The starting design was a 126-residue nanobody set against a bacterial target, glycine cleavage system H protein 5.

Target sequence: MAEVNGCQLPEDRLYYINPDKNAFIWAKEEDGVFTIGLTSVAAAMAGRLVAYTPKKVGKAVKKDKSVATIESGKWVGPVPSPFDGEIVEVNEALKGNPALVNDDPYGQGWIAKVKPANPEEAKSVLVDANKAAELLQPIVQEKGVKCG

Starting nanobody: QVQLVESGGGPVEAGGSLRLSCAASGRIDDDLVMAWFRQAPGKEREFLSVLHWASGRTSIADSVKGRFTMSRDPAKITVYLQMNGLKPEDTAVYYCAARSFGIWLDELQPDPNTDWGQGTQVTVSS

Predicted complex (target, then binder):
């Protein structure tokens, strides 16, 4: 289990970390489809979510464009797709309980499932948990992010 | 980048109303978030309202809920802040903000990646 400032990063999935795009997300592949969610770092930064507005299933999405919009008391913004693809599922449970993103970011708090347009390109933008921890270190220091 | 121009500020009597406008130009996309903040003399910048451009969903800070509302005109690429029941403590410079990769609502300093307008002065007399 990789870790940054008490924030765990499961090693069973990959990550897209791009601070310029406020992208701090995980991506876990199953049968050619990636489940996408916020890292515990992103959930801690955003604070407790109060709204979740996903894009429609079947919608094409470009890299860095939203699969959903999330809102908390201190943040409003997109959850970006790490790659071009199609939204094939959205987490309906979040519509009634967006705080699942905070309470279980790597489980019940998943945001959307995206089928990449180009699987080889999709893999090239994702990093493992150890590299994600490296990329997150300056961010958690700058923002004072703590988990646990 | 988004250029923002606020207008509609000025003097107003207590109990009166004003509508502020913020015209946006430049790079406008589906993920744009726009917000209103204000800063009274000697005070920290205060979040007032936020609007997600593509959906039109809005939220209003509790401190002004019931008196202020935010809206948009997609044709003019403009957001509005309707302010009713104005009080002297509403006297402040009002700022419009925009960002495509999300906006921090409790930010005390400008984030370099957030586009801010120049501000418009609202002065409420008793």
């Amino acid at each position: 289990m990789a870790e940054v400032n008490g924030c765990q990063l499961p090693e069973d999935r990959l990550y897209y970390i791009n601070p310029d795009k406020n992208a701090f997300i995980w991506a876990k592949e199953e049968d050619g489809v990636f489940t996408i969610g916020l890292t515990s770092v992103a959930a801690a930064m955003a604070g407790r979510l109060v709204a979740y507005t996903p894009k429609k299933v079947g919608k094409a999405v470009k890299k860095d464009k939203s699969v959903a919009t999330i809102e908390s008391g201190k943040w409003v913004g997109p959850v970006p797709s790490p790659f071009d693809g199609e939204i094939v599922e959205v987490n309906e449970a979040l519509k009634g309980n967006p705080a699942l993103v905070n309470d279980d970011p790597y489980g019940q708090g998943w945001i959307a499932k995206v089928k990449p347009a180009n699987p080889e390109e999709a893999k090239s933008v994702l990093v493992d948990a150890n590299k994600a921890a490296e990329l997150l270190q300056p961010i958690v220091q700058e923002k004072g992010v703590k988990c646990g | 980048q988004v250029q923002l121009v606020e207008s509609g500020g000025g003097p107003v009597e207590a109990g009166g109303s004003l509508r502020l406008s913020c015209a946006a130009s430049g790079r406008i996309d589906d993920d744009l978030v726009m917000a209103w903040f204000r800063q009274a003399p000697g005070k920290e910048r205060e979040f007032l309202s936020v609007l997600h451009w593509a959906s039109g969903r809005t939220s209003i800070a509790d401190s002004v809920k019931g008196r202020f509302t935010m809206s948009r005109d997609p044709a003019k690429i403009t957001v509005y802040l309707q302010m009713n029941g104005l009080k002297p403590e509403d006297t402040a410079v009002y700022y419009c903000a925009a960002r495509s990769f999300g906006i921090w609502l409790d930010e005390l300093q400008p984030d370099p990646n957030t586009d801010w307008g120049q501000g418009t002065q609202v002065t409420v007399s008793s």

All structures and binding outcomes here were predicted computationally, and none was measured. Numbering runs sequentially along each chain.

The binder's CDR3 lay along target residues K74 to V76, held by backbone hydrogen bonds. CDR2 met the target's T69 and E71, while CDR1 aspartates paired with its K55 and K65.

## Round 1: S55V/F101I

Binder S55, in CDR2, had no lasting contact; F101, in CDR3, lay against target K21 and hydrogen-bonded through its backbone to target N22. Predicted binding was stronger, and this became the working design. I101 kept both contacts, while V55 reached target T53, plausibly adding nonpolar contact. Binder R57 also gained a hydrogen bond to that threonine.

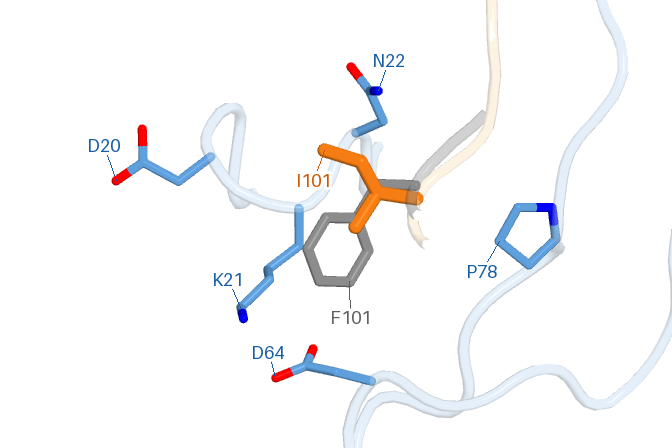
F101I near target K21 and N22, with the old side chain gray, the new one orange and target residues blue. In every panel, a dashed line is a polar contact in that particular model; a bond that most other predictions lack is treated as absent in the text.

## Round 2: I103V/W104D

In CDR3, I103 shared a backbone hydrogen bond with target V76, and W104 rested against target M45, A46, K74 and W75. Predicted affinity fell sharply, and the binder could not be placed reliably. Putting a carboxylate on that largely nonpolar patch may have been costly.

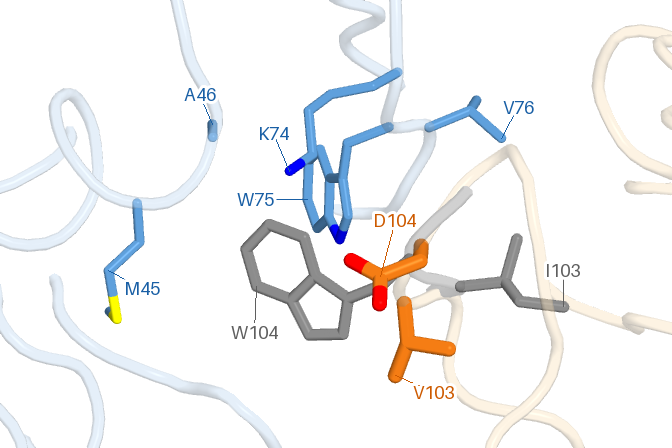
I103V/W104D near target M45, A46 and K74 to V76.

## Round 3: D29E/I103N

Binder D29 formed a salt bridge with target K65, and I103 bonded to the target's V76 backbone. The pair was computed to be highly unfavorable, leaving the binding position uncertain. Either the longer acid or the polar asparagine could have been responsible.

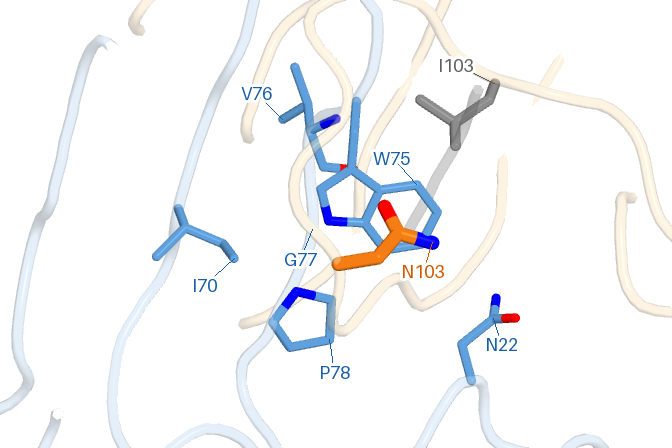
I103N overlaid on the working design's pose, near target W75 and V76.

## Round 4: D31Q/S100R

Binder D31 paired with target K55, hydrogen-bonded to target S66 and touched target P78, which binder S100 only grazed. Predicted binding was much weaker, with no dependable arrangement. An acid had been removed and a base added near target lysines, probably spoiling the charge match.

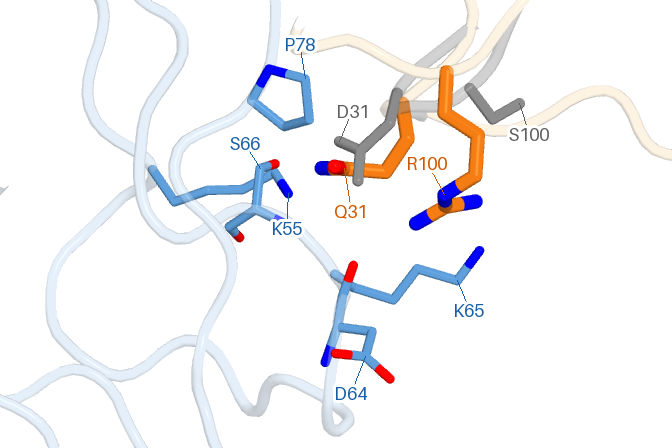
D31Q/S100R overlaid on the working design's pose, near target K55, S66 and P78.

## Round 5: D31W/L105E

D31 was replaced again, together with CDR3's L105, which bonded to the target's K74 backbone and touched its K74 and V76. Predicted affinity fell steeply, and no convincing complex emerged. A bulky ring in a polar site and an acid in place of leucine were both plausible causes.

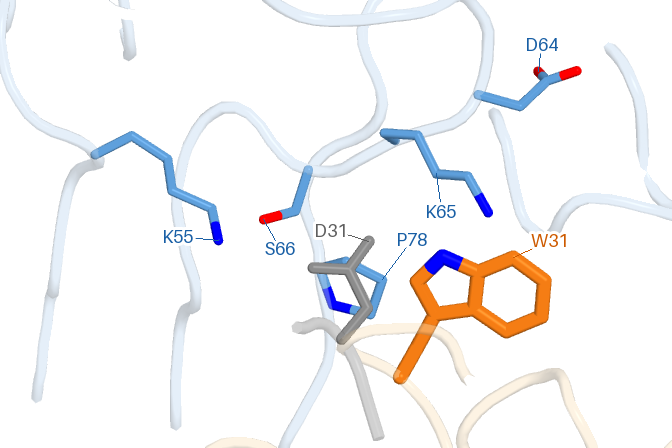
D31W near target K55, S66 and P78.

## Round 6: D30S/D31Q

In the working design, these CDR1 aspartates formed salt bridges with target K59 and K55, respectively. Replacing them was computed to be very unfavorable. S30 found no regular partner, although Q31 touched target K65 and P78 and bonded to the target's S66 backbone. These neutral contacts apparently could not make up for the lost charges.

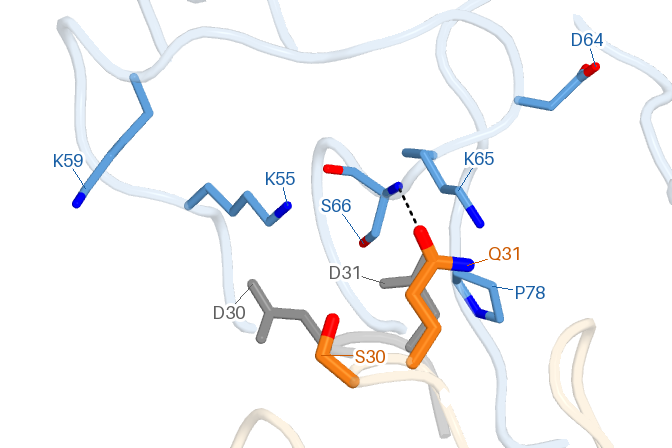
D30S/D31Q near target K55, K59, K65 and S66.

## Round 7: H52Y/I101G

CDR2's H52 touched and hydrogen-bonded to target T69, while binder I101 contacted target K21 and N22. Predicted affinity rose greatly, and both mutations entered the working design. Y52 spread across target T69, V76, G77 and P78, whereas G101 merely brushed that proline. Binder D30 took over target K55 from D31, and binder V55 and R57 gained contacts. The broader ring probably suited this flat surface, though the glycine may also have helped.

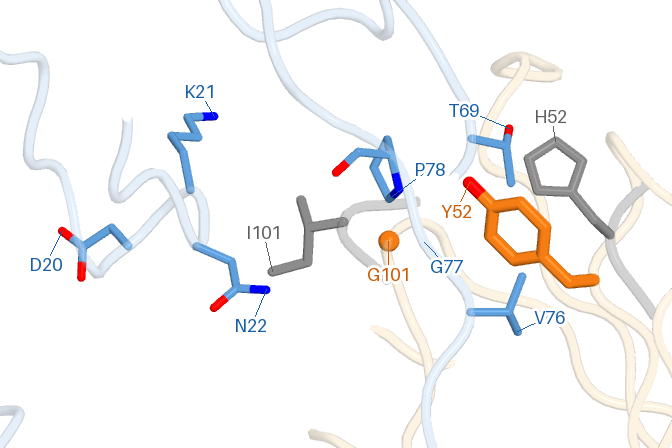
H52Y/I101G near target K21, N22, T69 and V76 to P78.

## Round 8: A54I/I103K

CDR2's A54 grazed target T69; I103 now had close packing with target V76 as well as its backbone bond. Predicted binding was far weaker, and the binder's placement was unresolved. Crowding at 54 or a charge beside the target's valine might explain it.

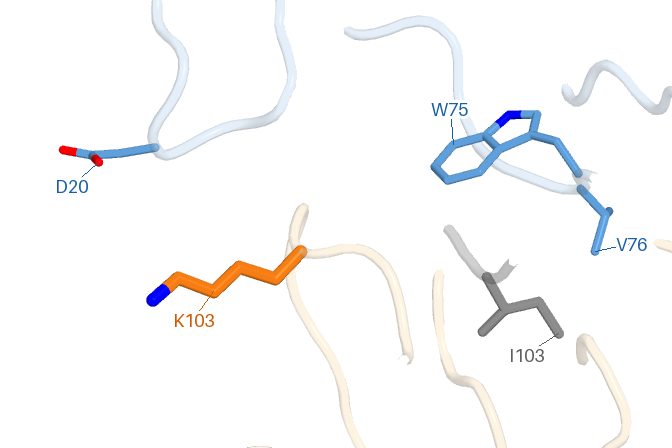
I103K overlaid on the working design's pose, near target W75 and V76.

## Round 9: I103V/W104N

Binder I103 sat against target V76, and W104 covered the target patch around M45 and W75. Predicted affinity was essentially unchanged, and the working design was retained. V103 preserved the backbone bond, while N104 only skimmed target K74 and W75. Binder D106 gained a salt bridge to target K74, and R57 a bond to the target's G73 backbone, perhaps compensating for the missing ring.

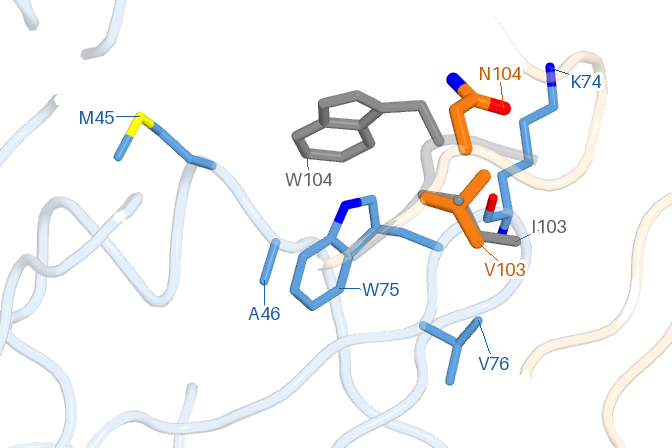
I103V/W104N near target M45, A46 and K74 to V76.

## Round 10: R57K/G102Q

CDR2's R57 formed a salt bridge with target E71, bonded to the target's S72 backbone and touched its V76. CDR3's G102 lightly skirted target W75 to P78. The change was computed to be unfavorable. K57 kept only the valine contact, suggesting that arginine's forked tip mattered beyond its charge. Q102 hydrogen-bonded to target N22 and W75, but binder W104 lost target M45 and A46.

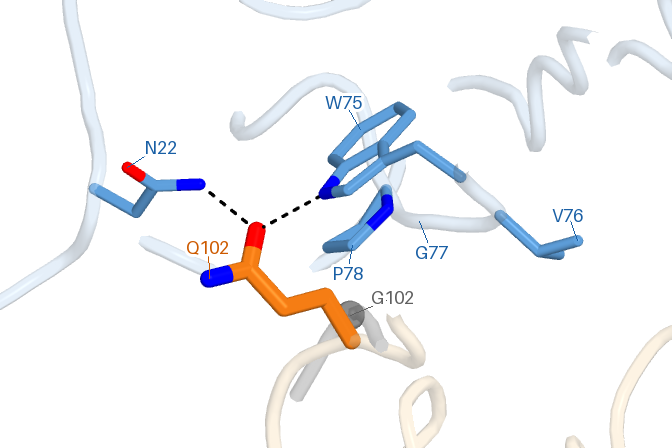
G102Q near target N22 and W75 to P78.

## Round 11: Y52D/R57A

Binder Y52 covered target T69 and V76 to P78, while R57 engaged target E71, S72 and V76. Predicted affinity fell a long way. D52 hydrogen-bonded to target T69 but reached no further, and A57 scarcely met target T53. Losing both the aromatic cover and the salt bridge was the likely cause.

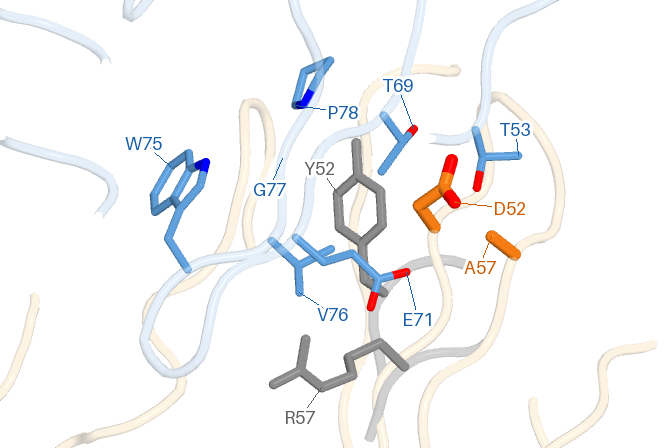
Y52D/R57A near target T53, T69, E71 and V76.

## Round 12: Y52I/V55Q

Alongside Y52 and its broad footprint, binder V55 rested on target T53 and T69. Predicted binding was weaker. The binder shifted, with I52 touching target T69, E71 and V76 but missing G77 and P78, and Q55 keeping only target T53. Hydrophobicity at 52 may not have been enough without a ring's reach.

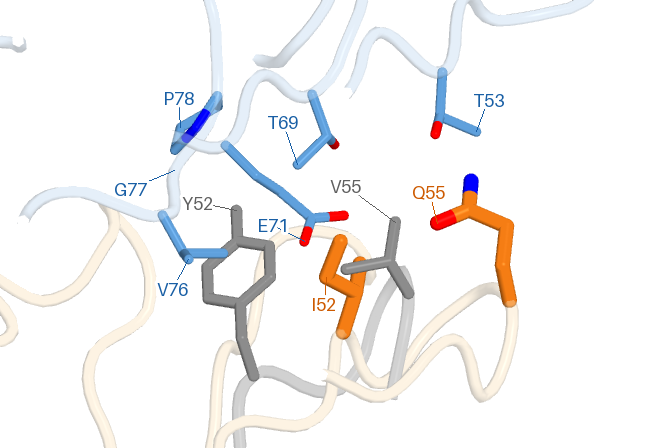
Y52I/V55Q near target T53, T69, E71 and V76 to P78.

## Round 13: D30L/V55N

Binder D30 paired with target K55, and binder V55 lay over the two target threonines. This combination was computed to be strongly unfavorable. L30 had no persistent contact, and N55 traded the threonines for a hydrogen bond to target E71, seemingly a poor return for lost packing and a salt bridge.

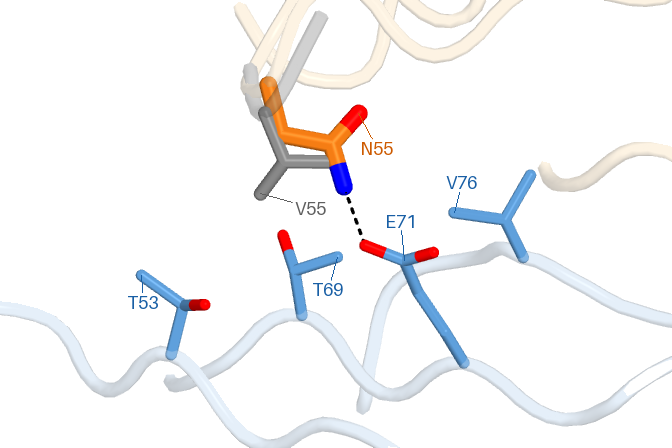
V55N near target T53, T69 and E71.

## Round 14: G102Y/I103F

Binder G102 passed lightly over target W75 to P78, and I103 held target V76. Predicted affinity fell substantially. F103 kept isoleucine's contacts and Y102 reached target N22 and W75, but binder W104 lost target M45 and A46. That loss also accompanied Q102, hinting that a side chain at 102 displaced the tryptophan.

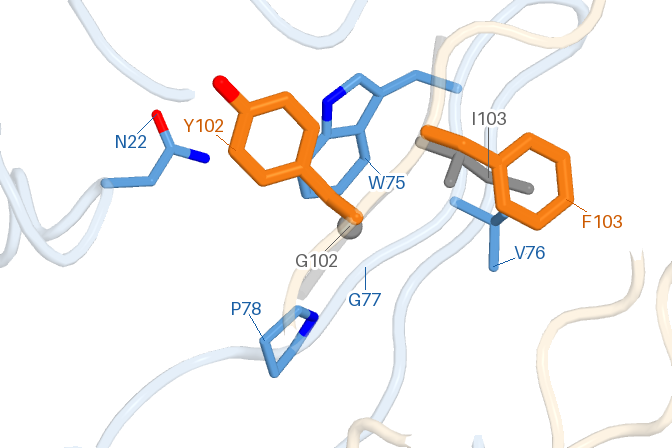
G102Y/I103F near target N22, W75 and V76.

## Round 15: I103M/W104V

The binder's I103, against target V76, and W104, against target M45, A46, K74 and W75, were varied again. Predicted binding was weaker. M103 preserved isoleucine's contacts, while V104 only brushed target K74 and W75. Unlike in round 9, no new bonds appeared that might have offset the smaller side chain.

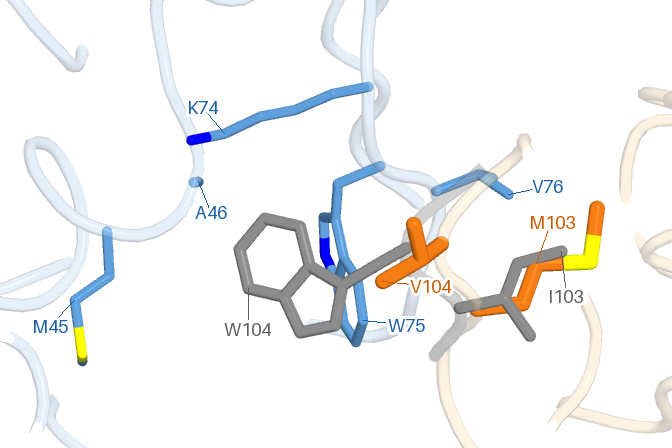
I103M/W104V near target M45, A46 and K74 to V76.

## Round 16: I103M/W104Y

The same two binder residues, spanning target V76 and the patch around W75, became methionine and tyrosine. Predicted affinity fell heavily. M103 kept only its backbone bond and Y104 touched only target W75. The binder moved, losing D30's salt bridge and V55's threonine contacts. With methionine common to both rounds, tyrosine evidently fitted worse than valine, so aromatic character alone seemed insufficient.

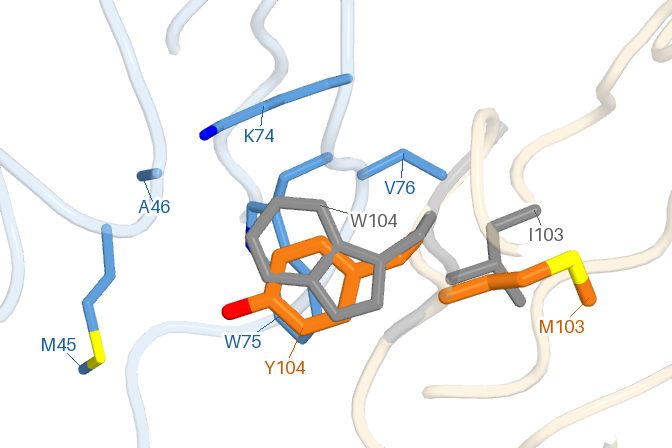
I103M/W104Y near target M45, A46 and K74 to V76.

## Round 17: V55L/L105A

Binder V55 touched target T53 and T69, while L105 met target K74 through both side chain and backbone. Predicted binding was much weaker. L55 kept both threonines and added target E71; A105 retained only the backbone bond. Lost packing at 105 may have mattered, as may binder R57's lost bond to target S72.

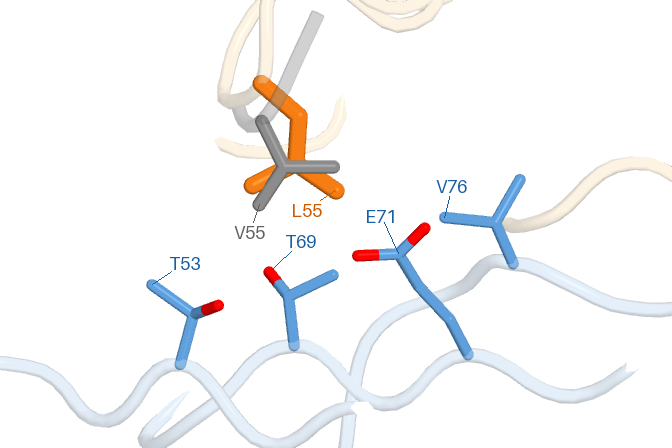
V55L near target T53, T69 and E71.

## The final design and the target's preferences

The best design overall came from round 7 and carried H52Y/S55V/F101G relative to the start. Its predicted binding was far stronger, and its interface was modelled with confidence.

Final nanobody: QVQLVESGGGPVEAGGSLRLSCAASGRIDDDLVMAWFRQAPGKEREFLSVLYWAVGRTSIADSVKGRFTMSRDPAKITVYLQMNGLKPEDTAVYYCAARSGGIWLDELQPDPNTDWGQGTQVTVSS

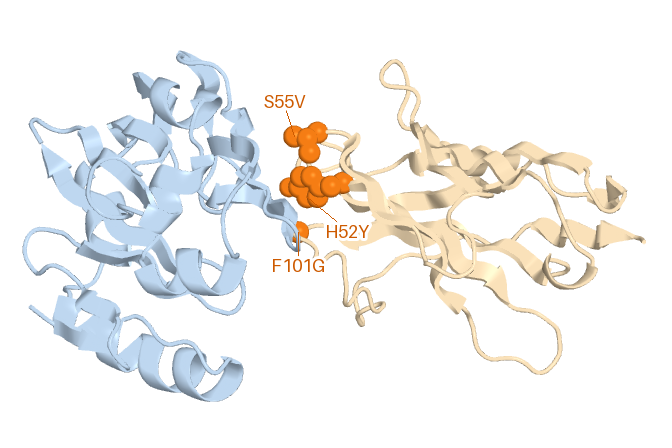
The whole final complex, with the target pale blue, the binder pale orange and side chains that differ from the start as orange spheres.

Because mutations came in pairs, preferences at single positions remain inferences. In CDR2, the predictions favored a broad tyrosine at 52 over target T69 and V76 to P78, a compact valine at 55 on the target threonines, and arginine at 57 facing target E71. In CDR1, they favored aspartates at 29 to 31, near the target's lysines.

In CDR3, they favored glycines at 101 and 102, followed by backbone bonds from 103 and 105 to target V76 and K74, with isoleucine or valine at 103 and leucine at 105. Tryptophan suited 104, although asparagine was tolerated alongside V103. The predictions argued against removing CDR1's negative charges, adding bulk at 102, placing charges at 103 to 105, or trading CDR2's packing for isolated hydrogen bonds.